The starting design is a 69-residue minibinder set against a STAS domain-containing protein from Amycolatopsis. Every structure and outcome here is a computer prediction, not a measurement.

Target sequence: MTEDQWLPLSGSVVETIIQLHVRKEPGATVVSVEGEVDLLTAPRLAAVLTEQADGPAGLLVADLSTVDFFGAAGLEALAQAQRRAVRAGVSFRLVAGPQVRRLLSLLQSEQPLHVYESLAEAIG

Starting binder sequence: PRYKFNGSYEIFKEILLDNAIFYGEYYEEVSEDIENEDEDVDEILENLPDYLKRRYIRFLERRGLLEEV

Modelled complex:
Amino acid sequence: MTEDQWLPLSGSVVETIIQLHVRKEPGATVVSVEGEVDLLTAPRLAAVLTEQADGPAGLLVADLSTVDFFGAAGLEALAQAQRRAVRAGVSFRLVAGPQVRRLLSLLQSEQPLHVYESLAEAIG
Amino acid sequence: PRYKFNGSYEIFKEILLDNAIFYGEYYEEVSEDIENEDEDVDEILENLPDYLKRRYIRFLERRGLLEEV
């Protein structure tokens, strides 16, 4: 799989609900998430993030700033990605708005995620 | 109107709870309702405030999980 494009699955309901963009930048791999992360779509998010978690840049950023919905299954996807990144010596950072931050404050109990308000801050 | 849910009742409840948490407005009542309800999708939907009901129905229909019968 190339690392440079959104590759929605053809004919899948998942493709109509979640869109994932992988972008390789100097010093970071950025996965941008659009649409809705729920029980049905979170496995796709987990797969993409874990595929990117051992990249040569040493930093993986999950940019959730434009999600329309994020449920508890999304937190498991993020935790899985963080565990993979830690094993590879890769930093994992999150860009998130208020609703995702609220979910994190309610449900996060294990390794804390590093959350930023903007992509520029997460990369910088 | 009556609805058919195209999945297990457990999935229906889990998705409803996720919506209640994300929007932050009816979480306590939703939690109580799904613990105490028989497996009656129509009853649960009719007990939601109108704005949450409409949002949740649209959420499920977009996923092919709910259809009006």
């Amino acid at each position: 799989m190339t690392e440079d494009q959104w590759l929605p699955l053809s004919g899948s309901v998942v493709e109509t609900i979640i869109q994932l963009h992988v972008r390789k930048e100097p010093g970071a791999t950025v996965v941008s998430v659009e649409g809705e992360v729920d029980l049905l779509t979170a496995p796709r998010l987990a797969a993409v993030l874990t595929e990117q978690a051992d990249g040569p840049a040493g930093l993986l950023v999950a940019d959730l700033s434009t999600v329309d919905f994020f449920g508890a299954a999304g937190l498991e996807a993020l935790a899985q990605a963080q565990r993979r990144a830690v094993r590879a010596g890769v930093s994992f950072r999150l860009v998130a708005g208020p609703q995702v931050r609220r979910l994190l404050s309610l449900l996060q109990s294990e390794q804390p995620l590093h959350v930023y308000e903007s992509l520029a801050e997460a990369i910088g | 109107p009556r609805y058919k849910f195209n999945g297990s009742y457990e999935i229906f409840k889990e998705i409803l709870l996720d919506n209640a948490i994300f929007y932050g407005e009816y979480y306590e009542e939703v939690s109580e309702d799904i613990e105490n309800e028989d497996e009656d999708v129509d009853e649960i939907l009719e007990n939601l405030p109108d704005y949450l009901k409409r949002r949740y129905i649209r959420f499920l229909e977009r996923r092919g999980l709910l259809e009006e019968v």

The binder's first helix runs from target L39 across the loop around target F69 to the helix bearing target R102 and L103. Its fourth helix faces the acidic target residues E36 and D38. Each trial makes substitutions in the parent, the best binder so far.

What does D18Y do in the first helix?

Result: It is predicted to weaken binding sharply. Binder D18 lies against target F69 and G71 and hydrogen-bonds to the backbone of A72. With tyrosine, no reliable complex emerges; the ring is probably too bulky so near the target's main chain.

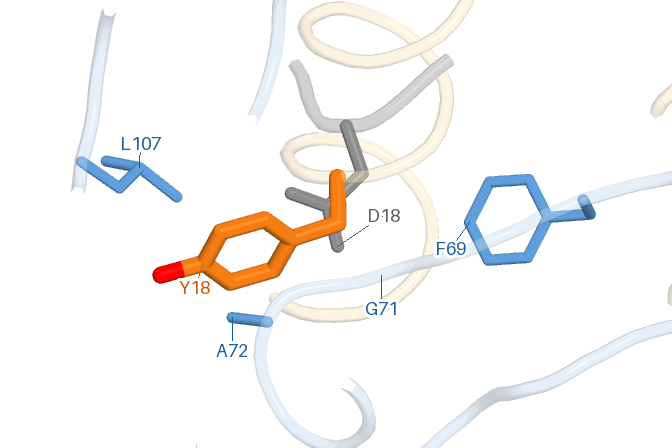
D18Y near target F69, G71 and A72, with the old side chain gray, the new one orange and target residues blue. Throughout, dashed lines are the polar contacts of just the one model drawn; the discussion ignores those that don't recur across predictions.

How does F59L fare in the fourth helix?

Result: The modelled interface deteriorates greatly. Binder F59 rests on target E36, D38 and F69, whereas the leucine variant cannot be placed with confidence. A smaller, nonaromatic side chain may cover this surface poorly.

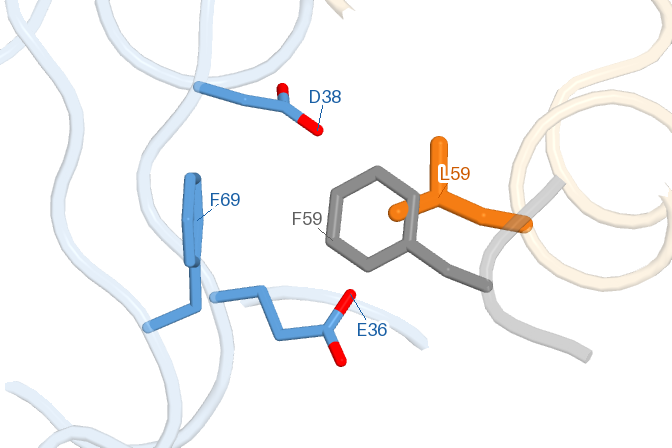
F59L beside target E36, D38 and F69.

What about R63S, one turn along?

Result: Predicted affinity is much lower. Binder R63 forms salt bridges with target E36 and D38 and lies along I17 and L40. Serine has neither the charge nor the reach, which likely explains why the pose becomes uncertain.

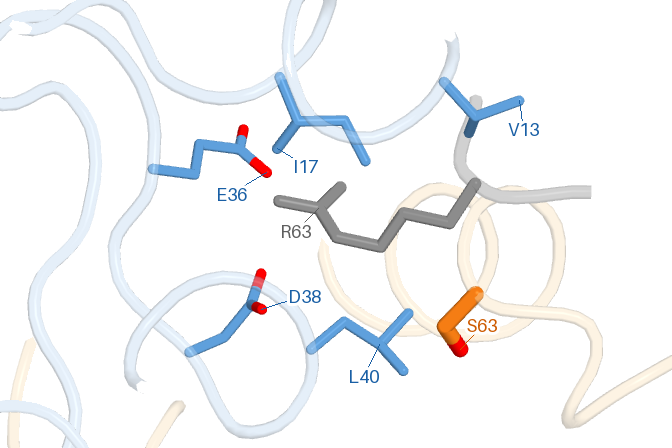
R63S among target I17, E36, D38 and L40.

What happens with F22W in the first helix?

Result: It is predicted to strengthen binding, and the variant becomes the parent. Tryptophan keeps phenylalanine's contacts with target D68, F69, F70 and Q99, reaches V100, and hydrogen-bonds to the backbone of D68. Its own backbone bonds to target Q99, and binder I21 now meets target L106. The larger ring, with its NH donor, seems to suit a site that combines nonpolar surface with exposed backbone.

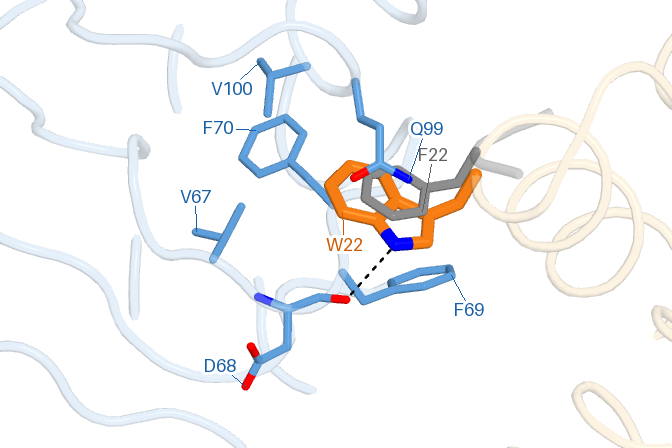
F22W with target D68, F69, F70, Q99 and V100.

How does D18E compare?

Result: Predicted affinity is lower. Glutamate keeps the backbone hydrogen bond to target A72, but both it and binder Y23 lose touch with target F69. The charge is unchanged, so the extra length probably disturbs the fit.

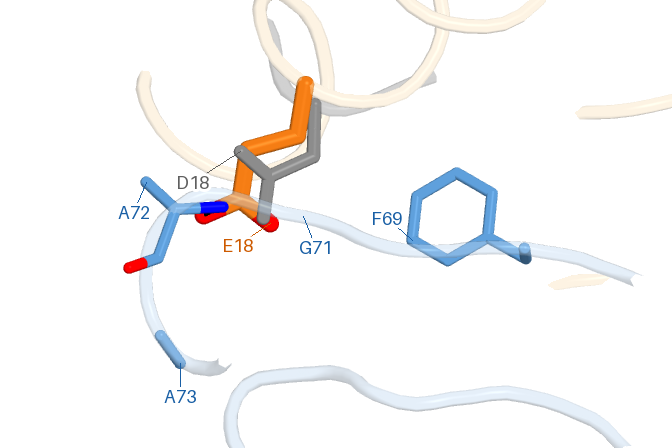
D18E next to target F69, G71 and A72.

What does F59L do with W22 present?

Result: Again it is predicted to weaken binding greatly. The parent's F59 touches target D38 and F69, and leucine leaves the complex unresolved. W22 apparently cannot compensate.

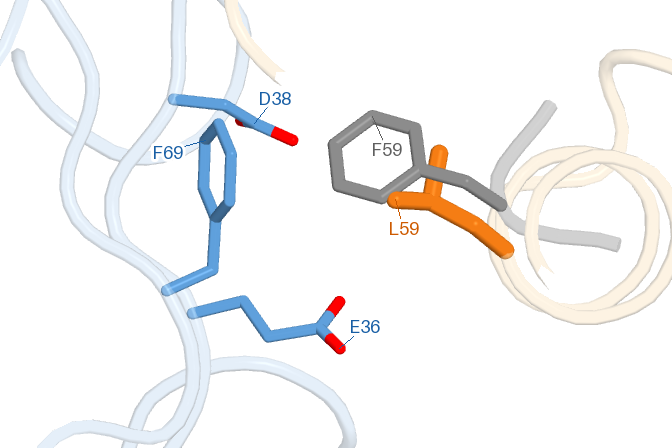
F59L with target E36, D38 and F69.

What follows from W22Y?

Result: The modelled interface deteriorates. Tyrosine still meets target D68, F69, F70 and Q99, but the V100 contact and the hydrogen bonds to D68 and Q99 disappear. Binder D18 also loses target F69. A hydroxyl seems a poor stand-in for tryptophan's differently placed donor.

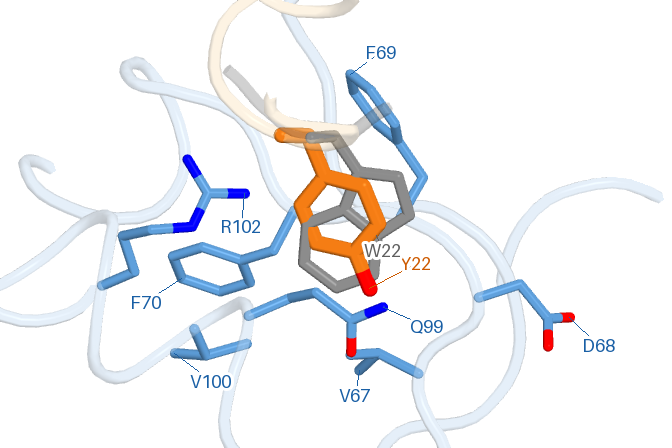
W22Y among target D68, F69, F70, Q99 and V100.

How does D18T fare?

Result: Predicted affinity falls steeply. No dependable pose remains to replace aspartate's fit against target F69, G71 and A72. Threonine is small but branched and uncharged, suggesting that small size alone is insufficient.

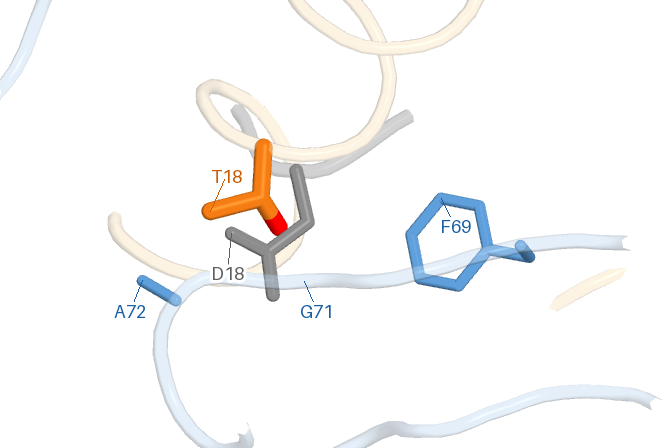
D18T beside target F69, G71 and A72.

What does R63S do with W22 present?

Result: The modelled interface again deteriorates severely. Without arginine to pair with target E36 and D38, the binder has no trustworthy placement, which supports a need for a long, positive side chain here.

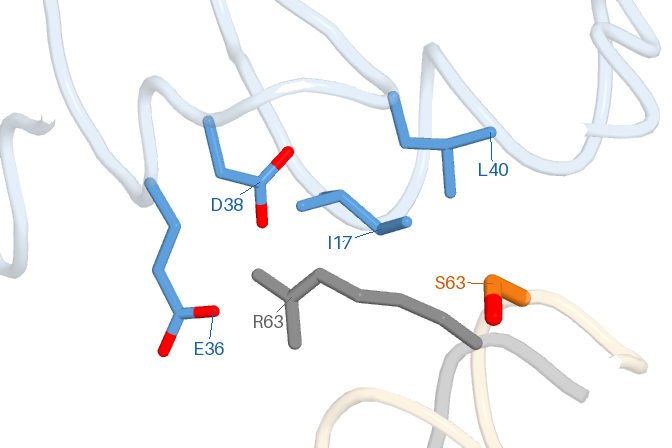
R63S near target I17, E36, D38 and L40.

What happens when I11E, W22D, Y23F and E61I come together?

Result: They are predicted to weaken binding greatly, and the pose is uncertain. In the parent, I11 touches target L39, W22 occupies the site around target F70, Y23 meets target F69, and E61 has no lasting contact. Trading tryptophan for a small acid near target D68 is a plausible cause, but it is not isolated.

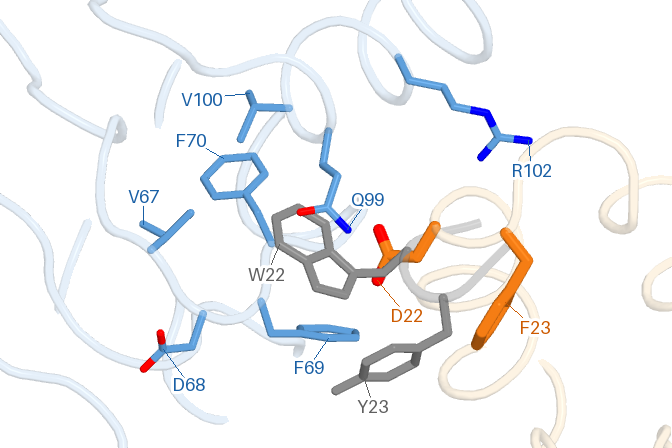
W22D and Y23F, laid onto the parent's pose, with target D68, F69, F70 and Q99.

And I21G, Y23F, E37D and E67R together?

Result: Predicted affinity is lower. Binder I21 touches target L103, L106 and L107 and hydrogen-bonds through its backbone to R102; glycine keeps none of this. Binder F23 still meets target F69, while binder positions 37 and 67 stay off the interface. Binder R62 gains target I17, and binder D18 loses target F69. Uncovering the leucines may be the main cost, though the substitutions cannot be separated.

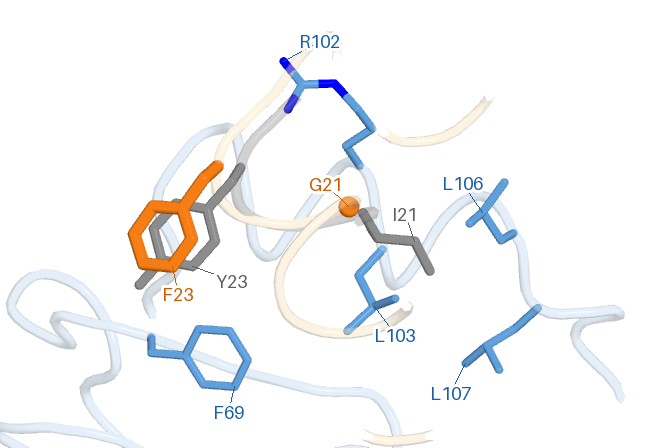
I21G and Y23F with target F69, R102, L103, L106 and L107.

How do N6Q, D18N, L65I and E67D fare as a set?

Result: The modelled interface deteriorates greatly. Binder N18 keeps the bond to target A72, but it and binder Y23 lose target F69. Binder Q6 only grazes the target, as N6 does; I65 settles against target W6 and L40; D67 stays clear. Losing the charge at position 18 could matter, but the other substitutions cloud that inference.

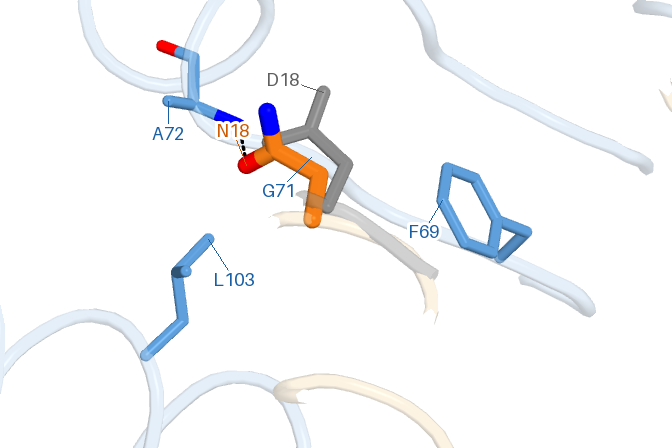
D18N near target F69, G71 and A72.

What comes of G24Y, F59W, R63W and E67V?

Result: Predicted affinity is far lower, with no convincing pose. In the parent, G24's backbone bonds to target R102, F59 and R63 cover the area around target D38, and E67 is uninvolved. The large rings may crowd the interface, and tryptophan cannot replace arginine's salt bridges, but no single cause can be assigned.

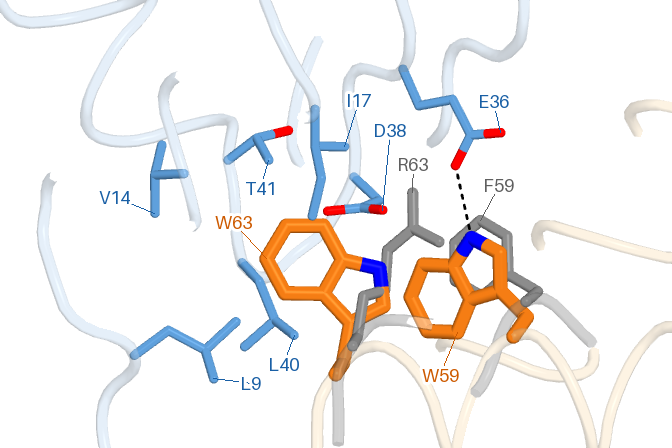
R63W and F59W among target I17, E36, D38 and L40.

What does I15F do in the first helix?

Result: The modelled interface improves, making this the new parent. Binder I15 has no persistent target contact, while phenylalanine reaches target D38, L39 and L40. The longer side chain appears to bridge a gap and bury exposed leucine surface.

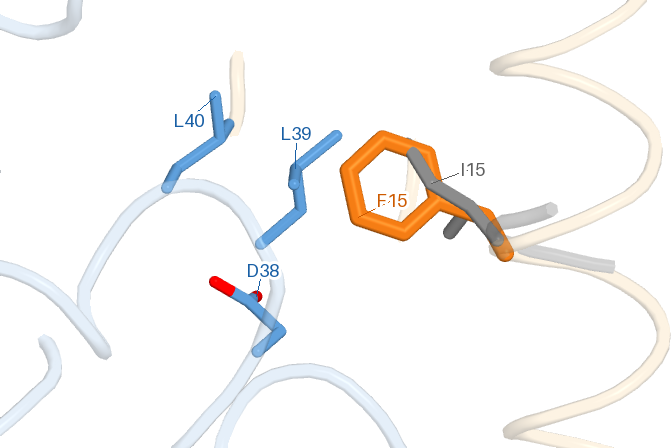
I15F beside target D38, L39 and L40.

What about N6Y, in an early binder loop?

Result: It is predicted to weaken binding markedly. Asparagine just brushes target W6, and tyrosine just brushes Q5 and W6. Farther off, binder I11 loses target L39, and binder F15 loses target D38 and L39. Those losses may account for the drop, but the local contacts do not explain them.

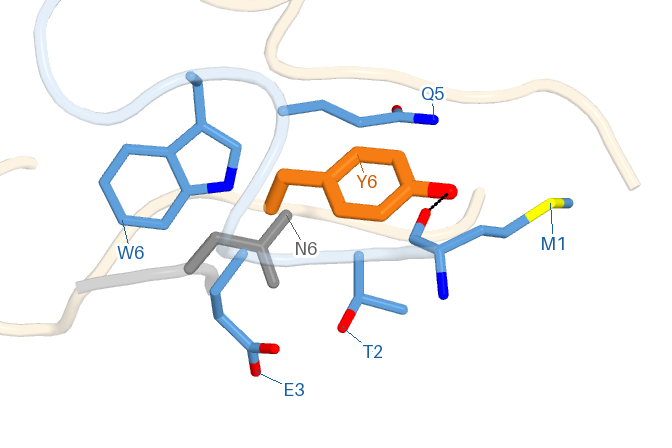
N6Y near target Q5 and W6.

How does N19F fare in the first helix?

Result: Predicted affinity is lower. Both asparagine and phenylalanine touch target F69, so the added ring finds no new partner. The contacts leave the decline unexplained.

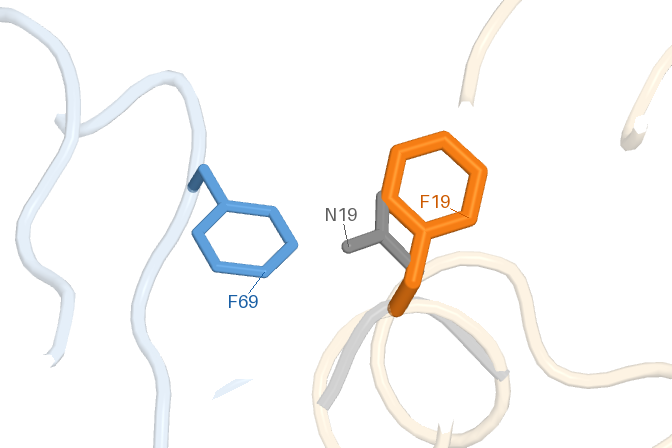
N19F beside target F69.

What do N6Y, I21L, D42N and N47R do together?

Result: They are predicted to strengthen binding, and all pass into the new parent. Binder L21 keeps target R102, L103 and L107 but gives up L106. Binder W22 gains target L103 and loses V67, while binder G24 loses its bond to target R102. Binder Y6 skims target W6, and positions 42 and 47, in the third helix, remain off the interface. Repacking around target L103 may help, but no substitution can take the credit. Given its outcome alone, N6Y seems to depend on context.

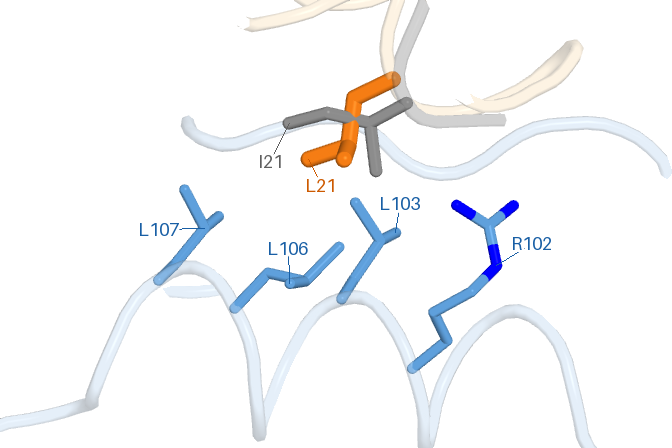
I21L with target R102, L103, L106 and L107.

What is the effect of F15I, N19L, L21G and W22D combined?

Result: The modelled interface deteriorates drastically, and no pose is reliable. The parent's F15 covers target L39 and L40, N19 touches target F69, and L21 and W22 share target L103. Removing so much nonpolar bulk probably undermines the first helix's hold, though each substitution's share is unknown.

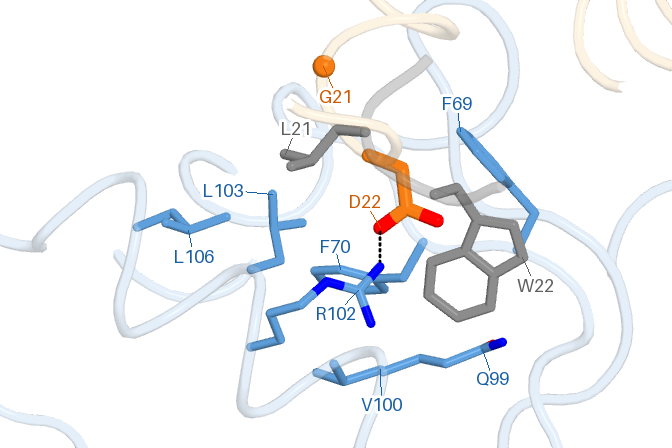
W22D and L21G near target F69, F70, Q99, R102 and L103.

The best design overall carries N6Y, I15F, I21L, F22W, D42N and N47R. Its modelled interface is confident, and its predicted affinity is far higher than the starting design's.

Final binder sequence: PRYKFYGSYEIFKEFLLDNALWYGEYYEEVSEDIENEDEDVNEILERLPDYLKRRYIRFLERRGLLEEV

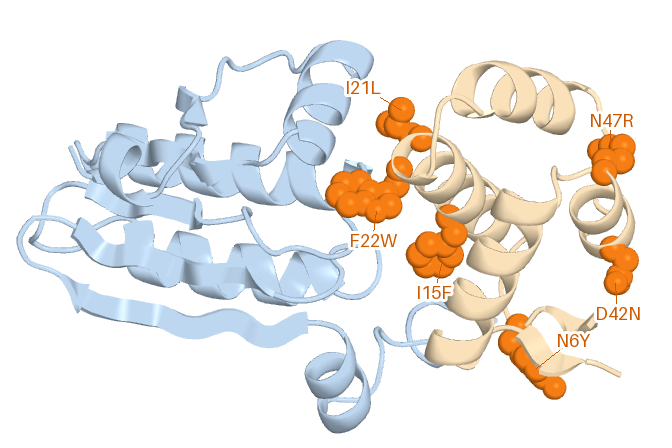
The final complex, with the target pale blue, the binder pale orange and side chains that differ from the start as orange spheres.

What, then, does this target want from a binder?

The predictions favor a first helix that covers nonpolar surface and hydrogen-bonds to exposed backbone. That means phenylalanine at binder position 15 against target L39 and L40, aspartate at 18 beside target G71 and A72, and tryptophan at 22 between target D68 and V100. An aliphatic residue at 21 appears to suit target L103 and L107, although that evidence comes from combined substitutions. On the fourth helix, they favor phenylalanine at 59 against target F69 and arginine at 63 facing target E36 and D38. Binder R62 also pairs with target E36, but is untested.

The predictions argue against replacing binder D18, even with glutamate, and against leucine at 59, serine at 63, tyrosine at 22, phenylalanine at 19, or N6Y alone. Glycine at 21 and aspartate at 22 appear only in combinations that lower predicted affinity. Added bulk seems most useful where it reaches new target surface while preserving the contacts around target F69.